Designing a minibinder against S-adenosylmethionine tRNA ribosyltransferase

A cysteine sits in a surface loop of this target, the S-adenosylmethionine tRNA ribosyltransferase of Rhodospirillales, amid a site rich in lysine and arginine. The binder is a helical protein of 91 residues. All structures and outcomes here come from computation and interface scoring, with no experimental measurement.

Target: MTSDPAEKAILSQLAAAGAHKSICPTEAARALAGNPPGDKWRASLSPIRLAAQRLAKAGRIEILRKGKPVALEDARGVIRLRLPISE

Starting binder: NPEVFGFIRDSYREVRRLFVRAMALKDVDKRAAAETAEELIRASDAAIERARDLMDKYAESDALSPILLAHLEWVYDKKGQGEVILREARA

At the start, the binder's M55 (helix 2), L69 and L72 (helix 3) gather around that cysteine, C24. Binder Y76 lies against target E27 and R30, and salt bridges flank this center. Each round alters the parent, meaning the best design so far.

Round 1. A59T scores far below the parent. The binder's A59, in the loop between helices 2 and 3, only grazes target K66 and G67. With threonine there, the complex cannot be modelled reliably, so there are no new contacts to compare. A branched side chain may be too bulky for this turn, and alanine stays.

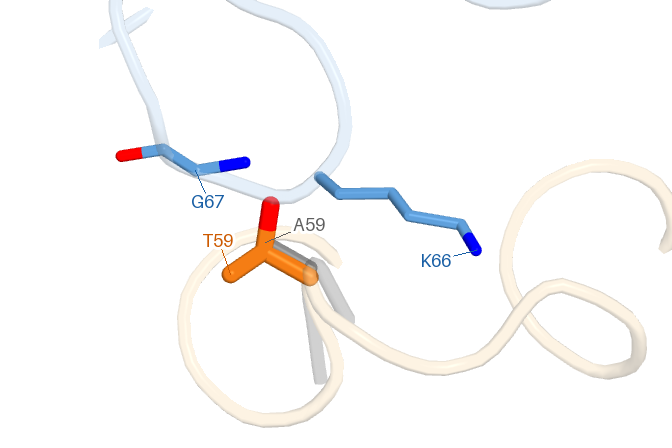
A59T beside target K66 and G67, with the old side chain in gray, the new one in orange and target residues in blue. In every panel, a dashed line is a polar contact in that particular model; the text goes by what most predictions agree on, which may be fewer bonds.

Round 2. P66E is predicted to stabilize the complex and becomes the parent. The proline, in binder helix 3, has no consistent target contact, and the glutamate merely brushes target V78. More happens nearby: binder D62 gains a salt bridge to target R65, and binder S65 settles against V78. Farther off, Y76 gains a backbone hydrogen bond with target R30, while binder R52 stops leaning on E27. Proline lacks the amide hydrogen that helices use for bonding, so replacing it plausibly lets this stretch sit better. Added negative charge may also suit the basic surface.

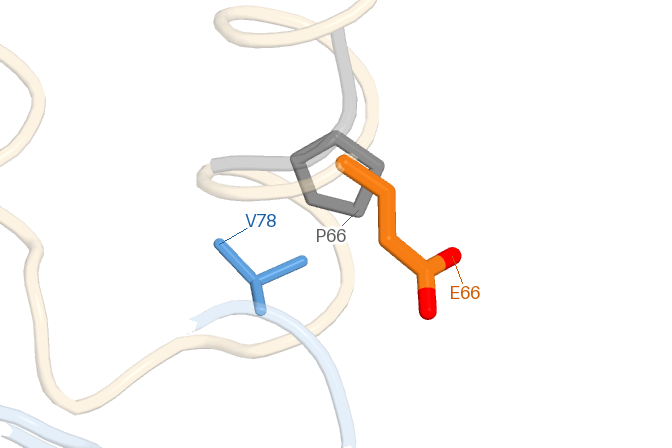
P66E with target V78.

Round 3. Y76K is far inferior by the score and is dropped. The tyrosine, on binder helix 3, rests against target E27 and R30 and hydrogen-bonds to both, to R30 through a backbone contact. The lysine version yields no trustworthy arrangement. Although lysine could in principle pair with E27, it lacks the ring's broad surface and would bring a positive charge close to R30.

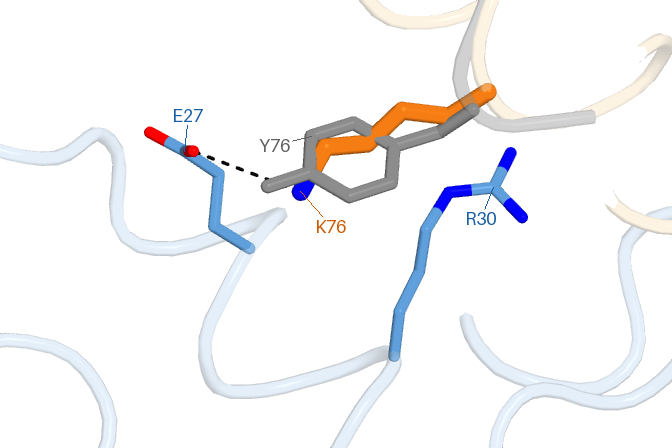
Y76K with target E27 and R30.

Round 4. Q81Y scores above the parent and is carried forward. The glutamine on binder helix 3 hardly reaches target P37, whereas tyrosine lies against it. Aromatic rings pair well with proline rings, which probably accounts for the gain. Binder R52 also regains its packing against E27, and the backbone hydrogen bond of Y76 moves from target R30 to N35.

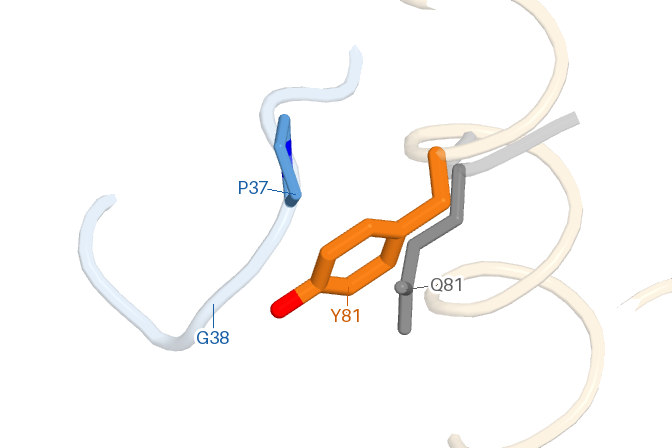
Q81Y with target P37 and G38.

Round 5. A22G leaves the score essentially unchanged. Neither residue, in binder helix 1, makes a lasting contact with the target. Glycine usually favors a helix less than alanine does, but no clear cost appears here. The parent keeps A22.

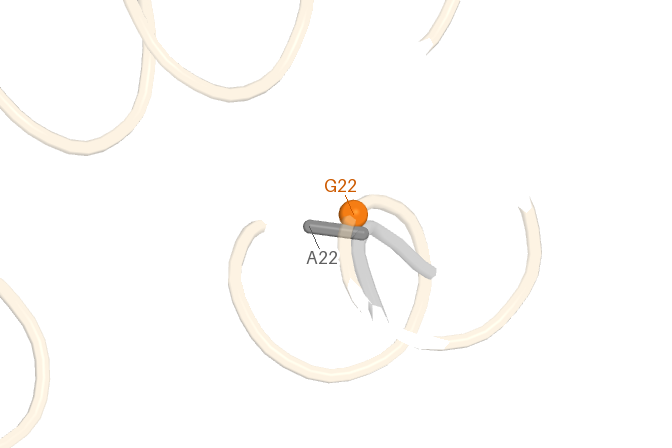
A22G, with no target residue close enough to draw.

Round 6. K79H is predicted to destabilize the complex greatly. The lysine on binder helix 3 just skims target N35, and histidine loses even that. The more telling losses are elsewhere: binder R52 no longer rests on target A17 or E27, and L72 also parts from E27. The shorter, stiffer side chain may shift how the helices sit, though the local contact is too slight to explain the drop. K79 remains.

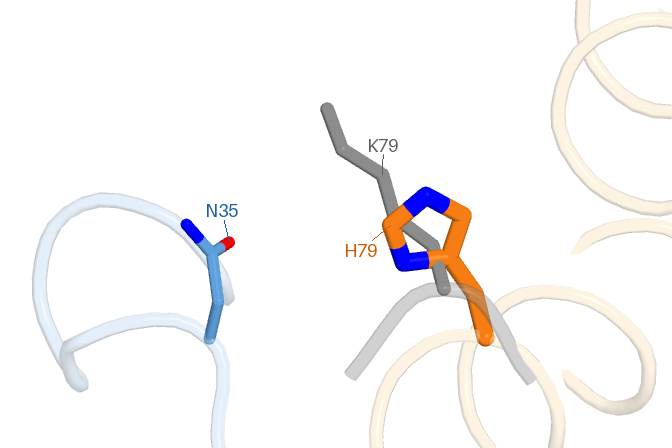
K79H with target N35.

Round 7. D45N scores level with the parent and is not retained. This position in binder helix 2 stays clear of the target as either residue, so removing its negative charge seems to matter little.

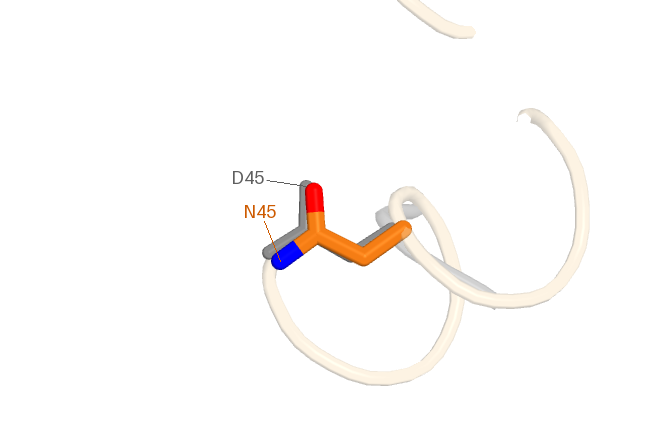
D45N, with no target residue within drawing range.

Round 8. With L69F, the design falls far below the parent in score. The leucine on binder helix 3 supplies part of the nonpolar cover over target C24, and with phenylalanine no dependable binding mode emerges. Both are hydrophobic, so shape is the likely problem: a larger, rigid ring may not fit where leucine does. L69 is kept.

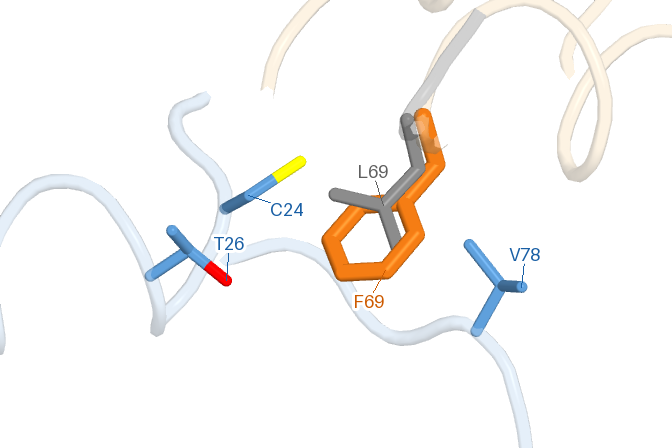
L69F with target C24, T26 and V78.

Round 9. Y76F, G80A and Y81R together, all on binder helix 3, score about the same as the parent. F76 still lies against target E27 and R30 but lacks the hydrogen bonds to E27 and N35. A80 adds faint contacts with R30 and P36 to glycine's with N35 and P37. R81 only grazes P37 and G38, giving up the tyrosine's packing. Binder R52 also loses A17, and L72 loses C24 and E27. The result hints that the ring at 76 matters more than its hydroxyl, but gains and losses could be cancelling. None of the three is adopted.

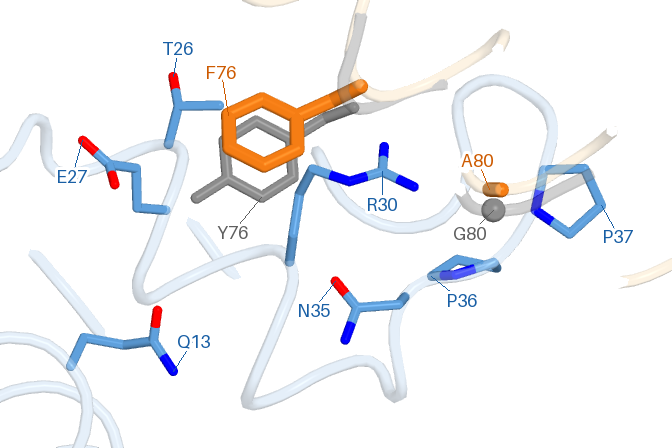
Y76F and G80A with target Q13, T26, E27, R30, N35, P36 and P37.

Round 10. A59K proves far inferior to the parent by the score. The binder's loop alanine by now sits against target K66, and lysine extends that contact to G67. Binder L69, Y76 and D77 pick up contacts with target V78, R30 and G38, respectively. Helix 2, however, loses the hydrogen bond from D56 to target S22 and the packing of R52 against A17 and E27. As with threonine, extra bulk seems unwelcome, and repulsion from K66 may add to the cost. A59 stays.

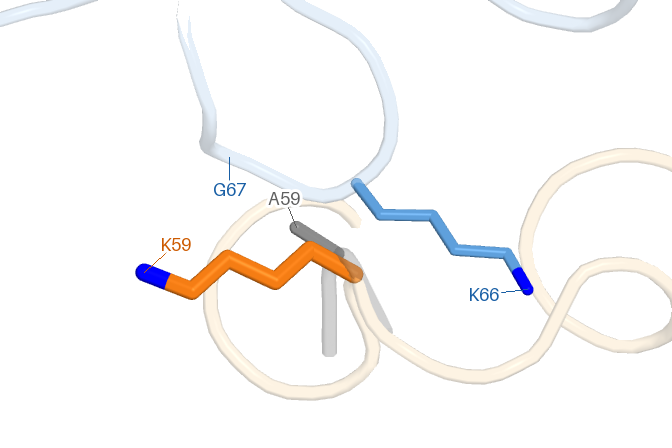
A59K with target K66 and G67.

Round 11. For L72Y, the prediction is a strongly destabilized complex. The leucine on binder helix 3 touches target C24 and E27. Tyrosine keeps C24, reaches T26 and hydrogen-bonds to E27, while binder L69, Y76 and Y81 gain packing against V78, T26 and G38. Yet binder D53 loses its salt bridge to target K21, and R52 its packing against A17 and E27. The ring may wedge helix 2 away, so that attractive local contacts cost more than they return. The substitution is discarded.

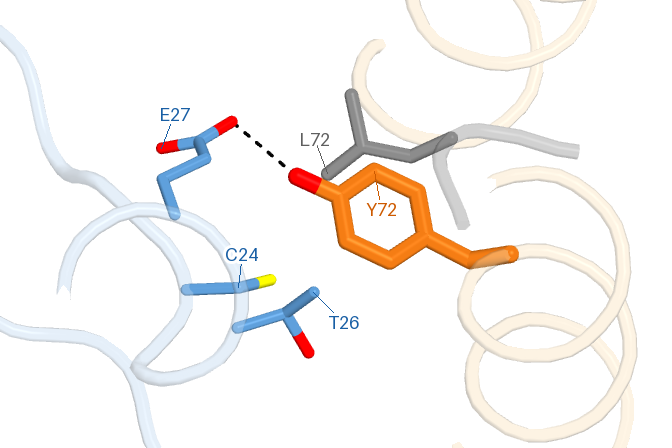
L72Y with target C24, T26 and E27.

Round 12. E60Q makes no appreciable difference to the score. The glutamate in the binder's loop has only a glancing contact with target K66, while glutamine hydrogen-bonds to that residue's backbone. An exposed hydrogen bond competes with water, and this one may simply offset the lost charge attraction. The parent is unchanged.

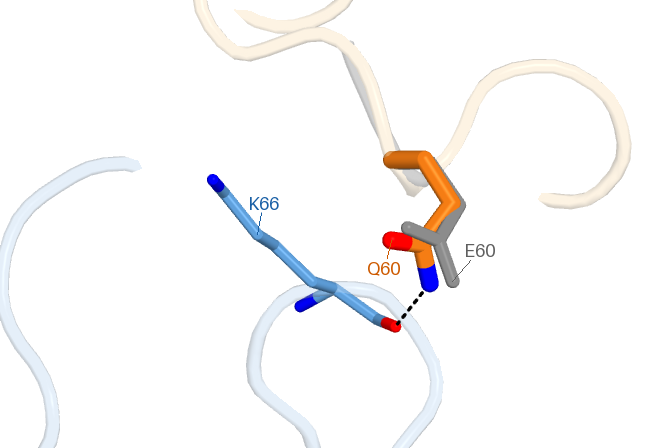
E60Q with target K66.

Round 13. L72R scores far below the parent and is set aside. Where binder L72 fits against target C24 and E27, arginine leaves the model unable to place the binder with confidence. E27 might look like a salt-bridge partner, but a long, charged side chain is probably a poor match for the close, nonpolar contact with C24.

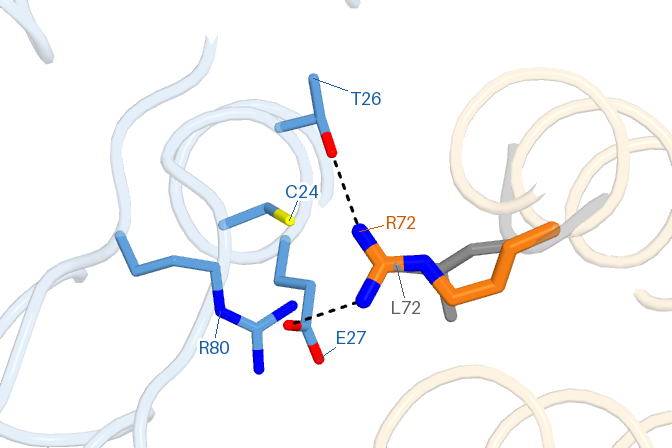
L72R with target C24, T26, E27 and R80.

Round 14. The combination D45N, E83Q and E88R is superior by the score and becomes the parent. On binder helix 3, Q83 hydrogen-bonds to target N35 just as E83 does. Positions 45 and 88 have no regular target contact before or after. The set makes the binder less negative, but the contacts do not explain the improvement. D45N alone is neutral in round 7, and neither of the others is tested separately, so the credit belongs to the group.

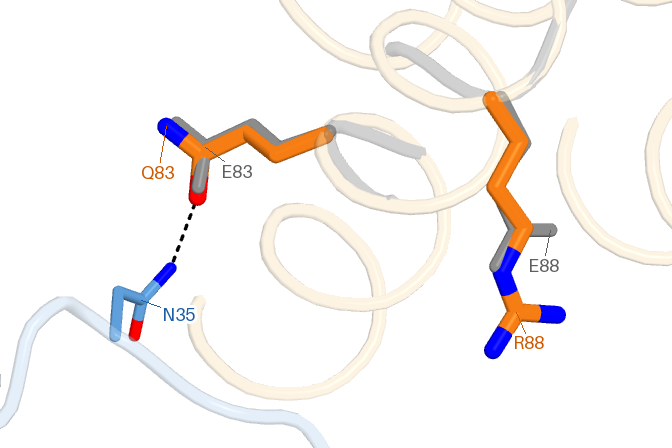
E83Q and E88R with target N35.

Round 15. A32R, A43V and Y76K jointly are predicted to destabilize the complex severely, and all are rejected. The two alanines in binder helix 2 lie off the interface, whereas Y76 engages target E27, R30 and N35. No reliable complex is obtained for the variant. Y76K alone behaves this way in round 3, so it could account for the result, leaving the other two unjudged.

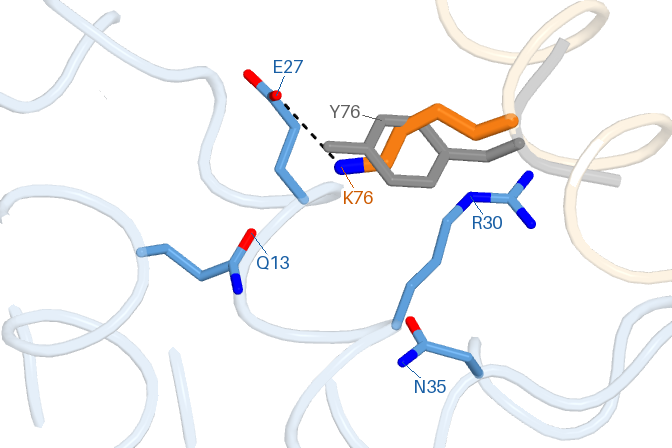
Y76K with target Q13, E27, R30 and N35.

Round 16. L72H is inferior by a wide margin in score, and leucine stays. Histidine keeps the binder's contact with target E27 but lets go of C24. Binder E73 gains a backbone hydrogen bond with R30 but loses its bond to T26, Y76 loses its bond to E27, and R52 leaves A17. Together with tyrosine and arginine, this suggests that position 72 needs leucine's compact, nonpolar shape.

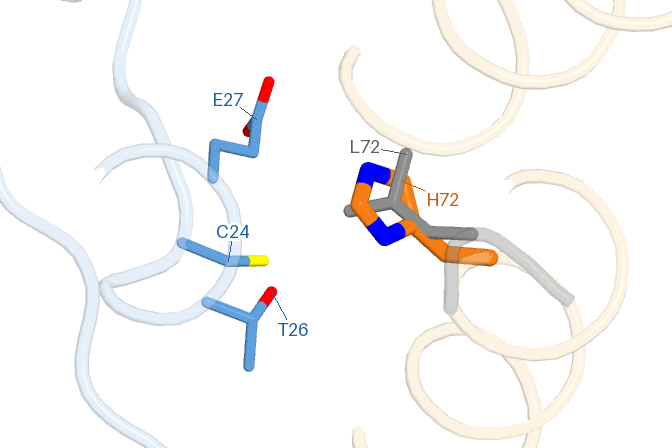
L72H with target C24, T26 and E27.

The best design overall is the parent from round 14, carrying D45N, P66E, Q81Y, E83Q and E88R. It scores far above the starting binder, and its interface is predicted with confidence.

Final binder: NPEVFGFIRDSYREVRRLFVRAMALKDVDKRAAAETAEELIRASNAAIERARDLMDKYAESDALSEILLAHLEWVYDKKGYGQVILRRARA

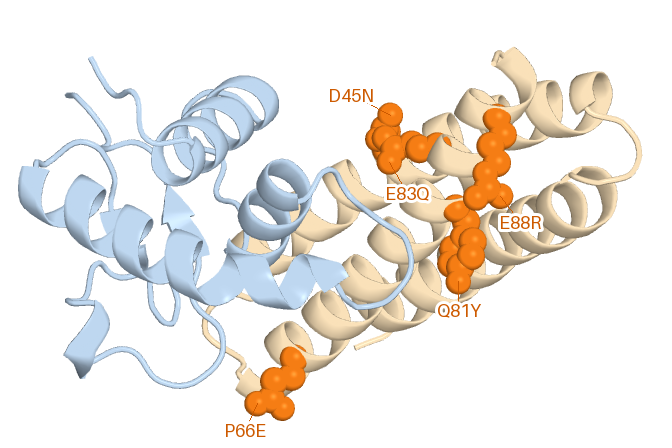
The whole final complex, with the target in pale blue, the binder in pale orange and side chains that differ from the start as orange spheres.

The predictions favor a closely fitted aliphatic cover over target C24, supplied by binder M55, L69 and L72, with leucine preferred at 69 and 72 over every alternative tried. They favor an aromatic ring at binder 76 against target E27 and R30, and a tyrosine at 81 joining V84 on target P37. At the edges, they favor a small alanine at binder 59, glutamate over proline at 66, and lysine over histidine at 79.

Around this center, the modelled binder answers the target's charges: D53 pairs with target K21, D56 with R80, D62 with R65 and K66, E73 with R42, and R52 with E27. Hydrogen bonds run from binder D56, E73, D77 and Q83 to target S22, T26, G38 and N35, respectively. These salt bridges are not tested by direct substitution, so their individual worth is uncertain. The predictions argue against rings at 69 or 72, positive charge at 72 or 76, extra bulk at 59, and any new local contact that comes at the expense of helix 2's hold on the target.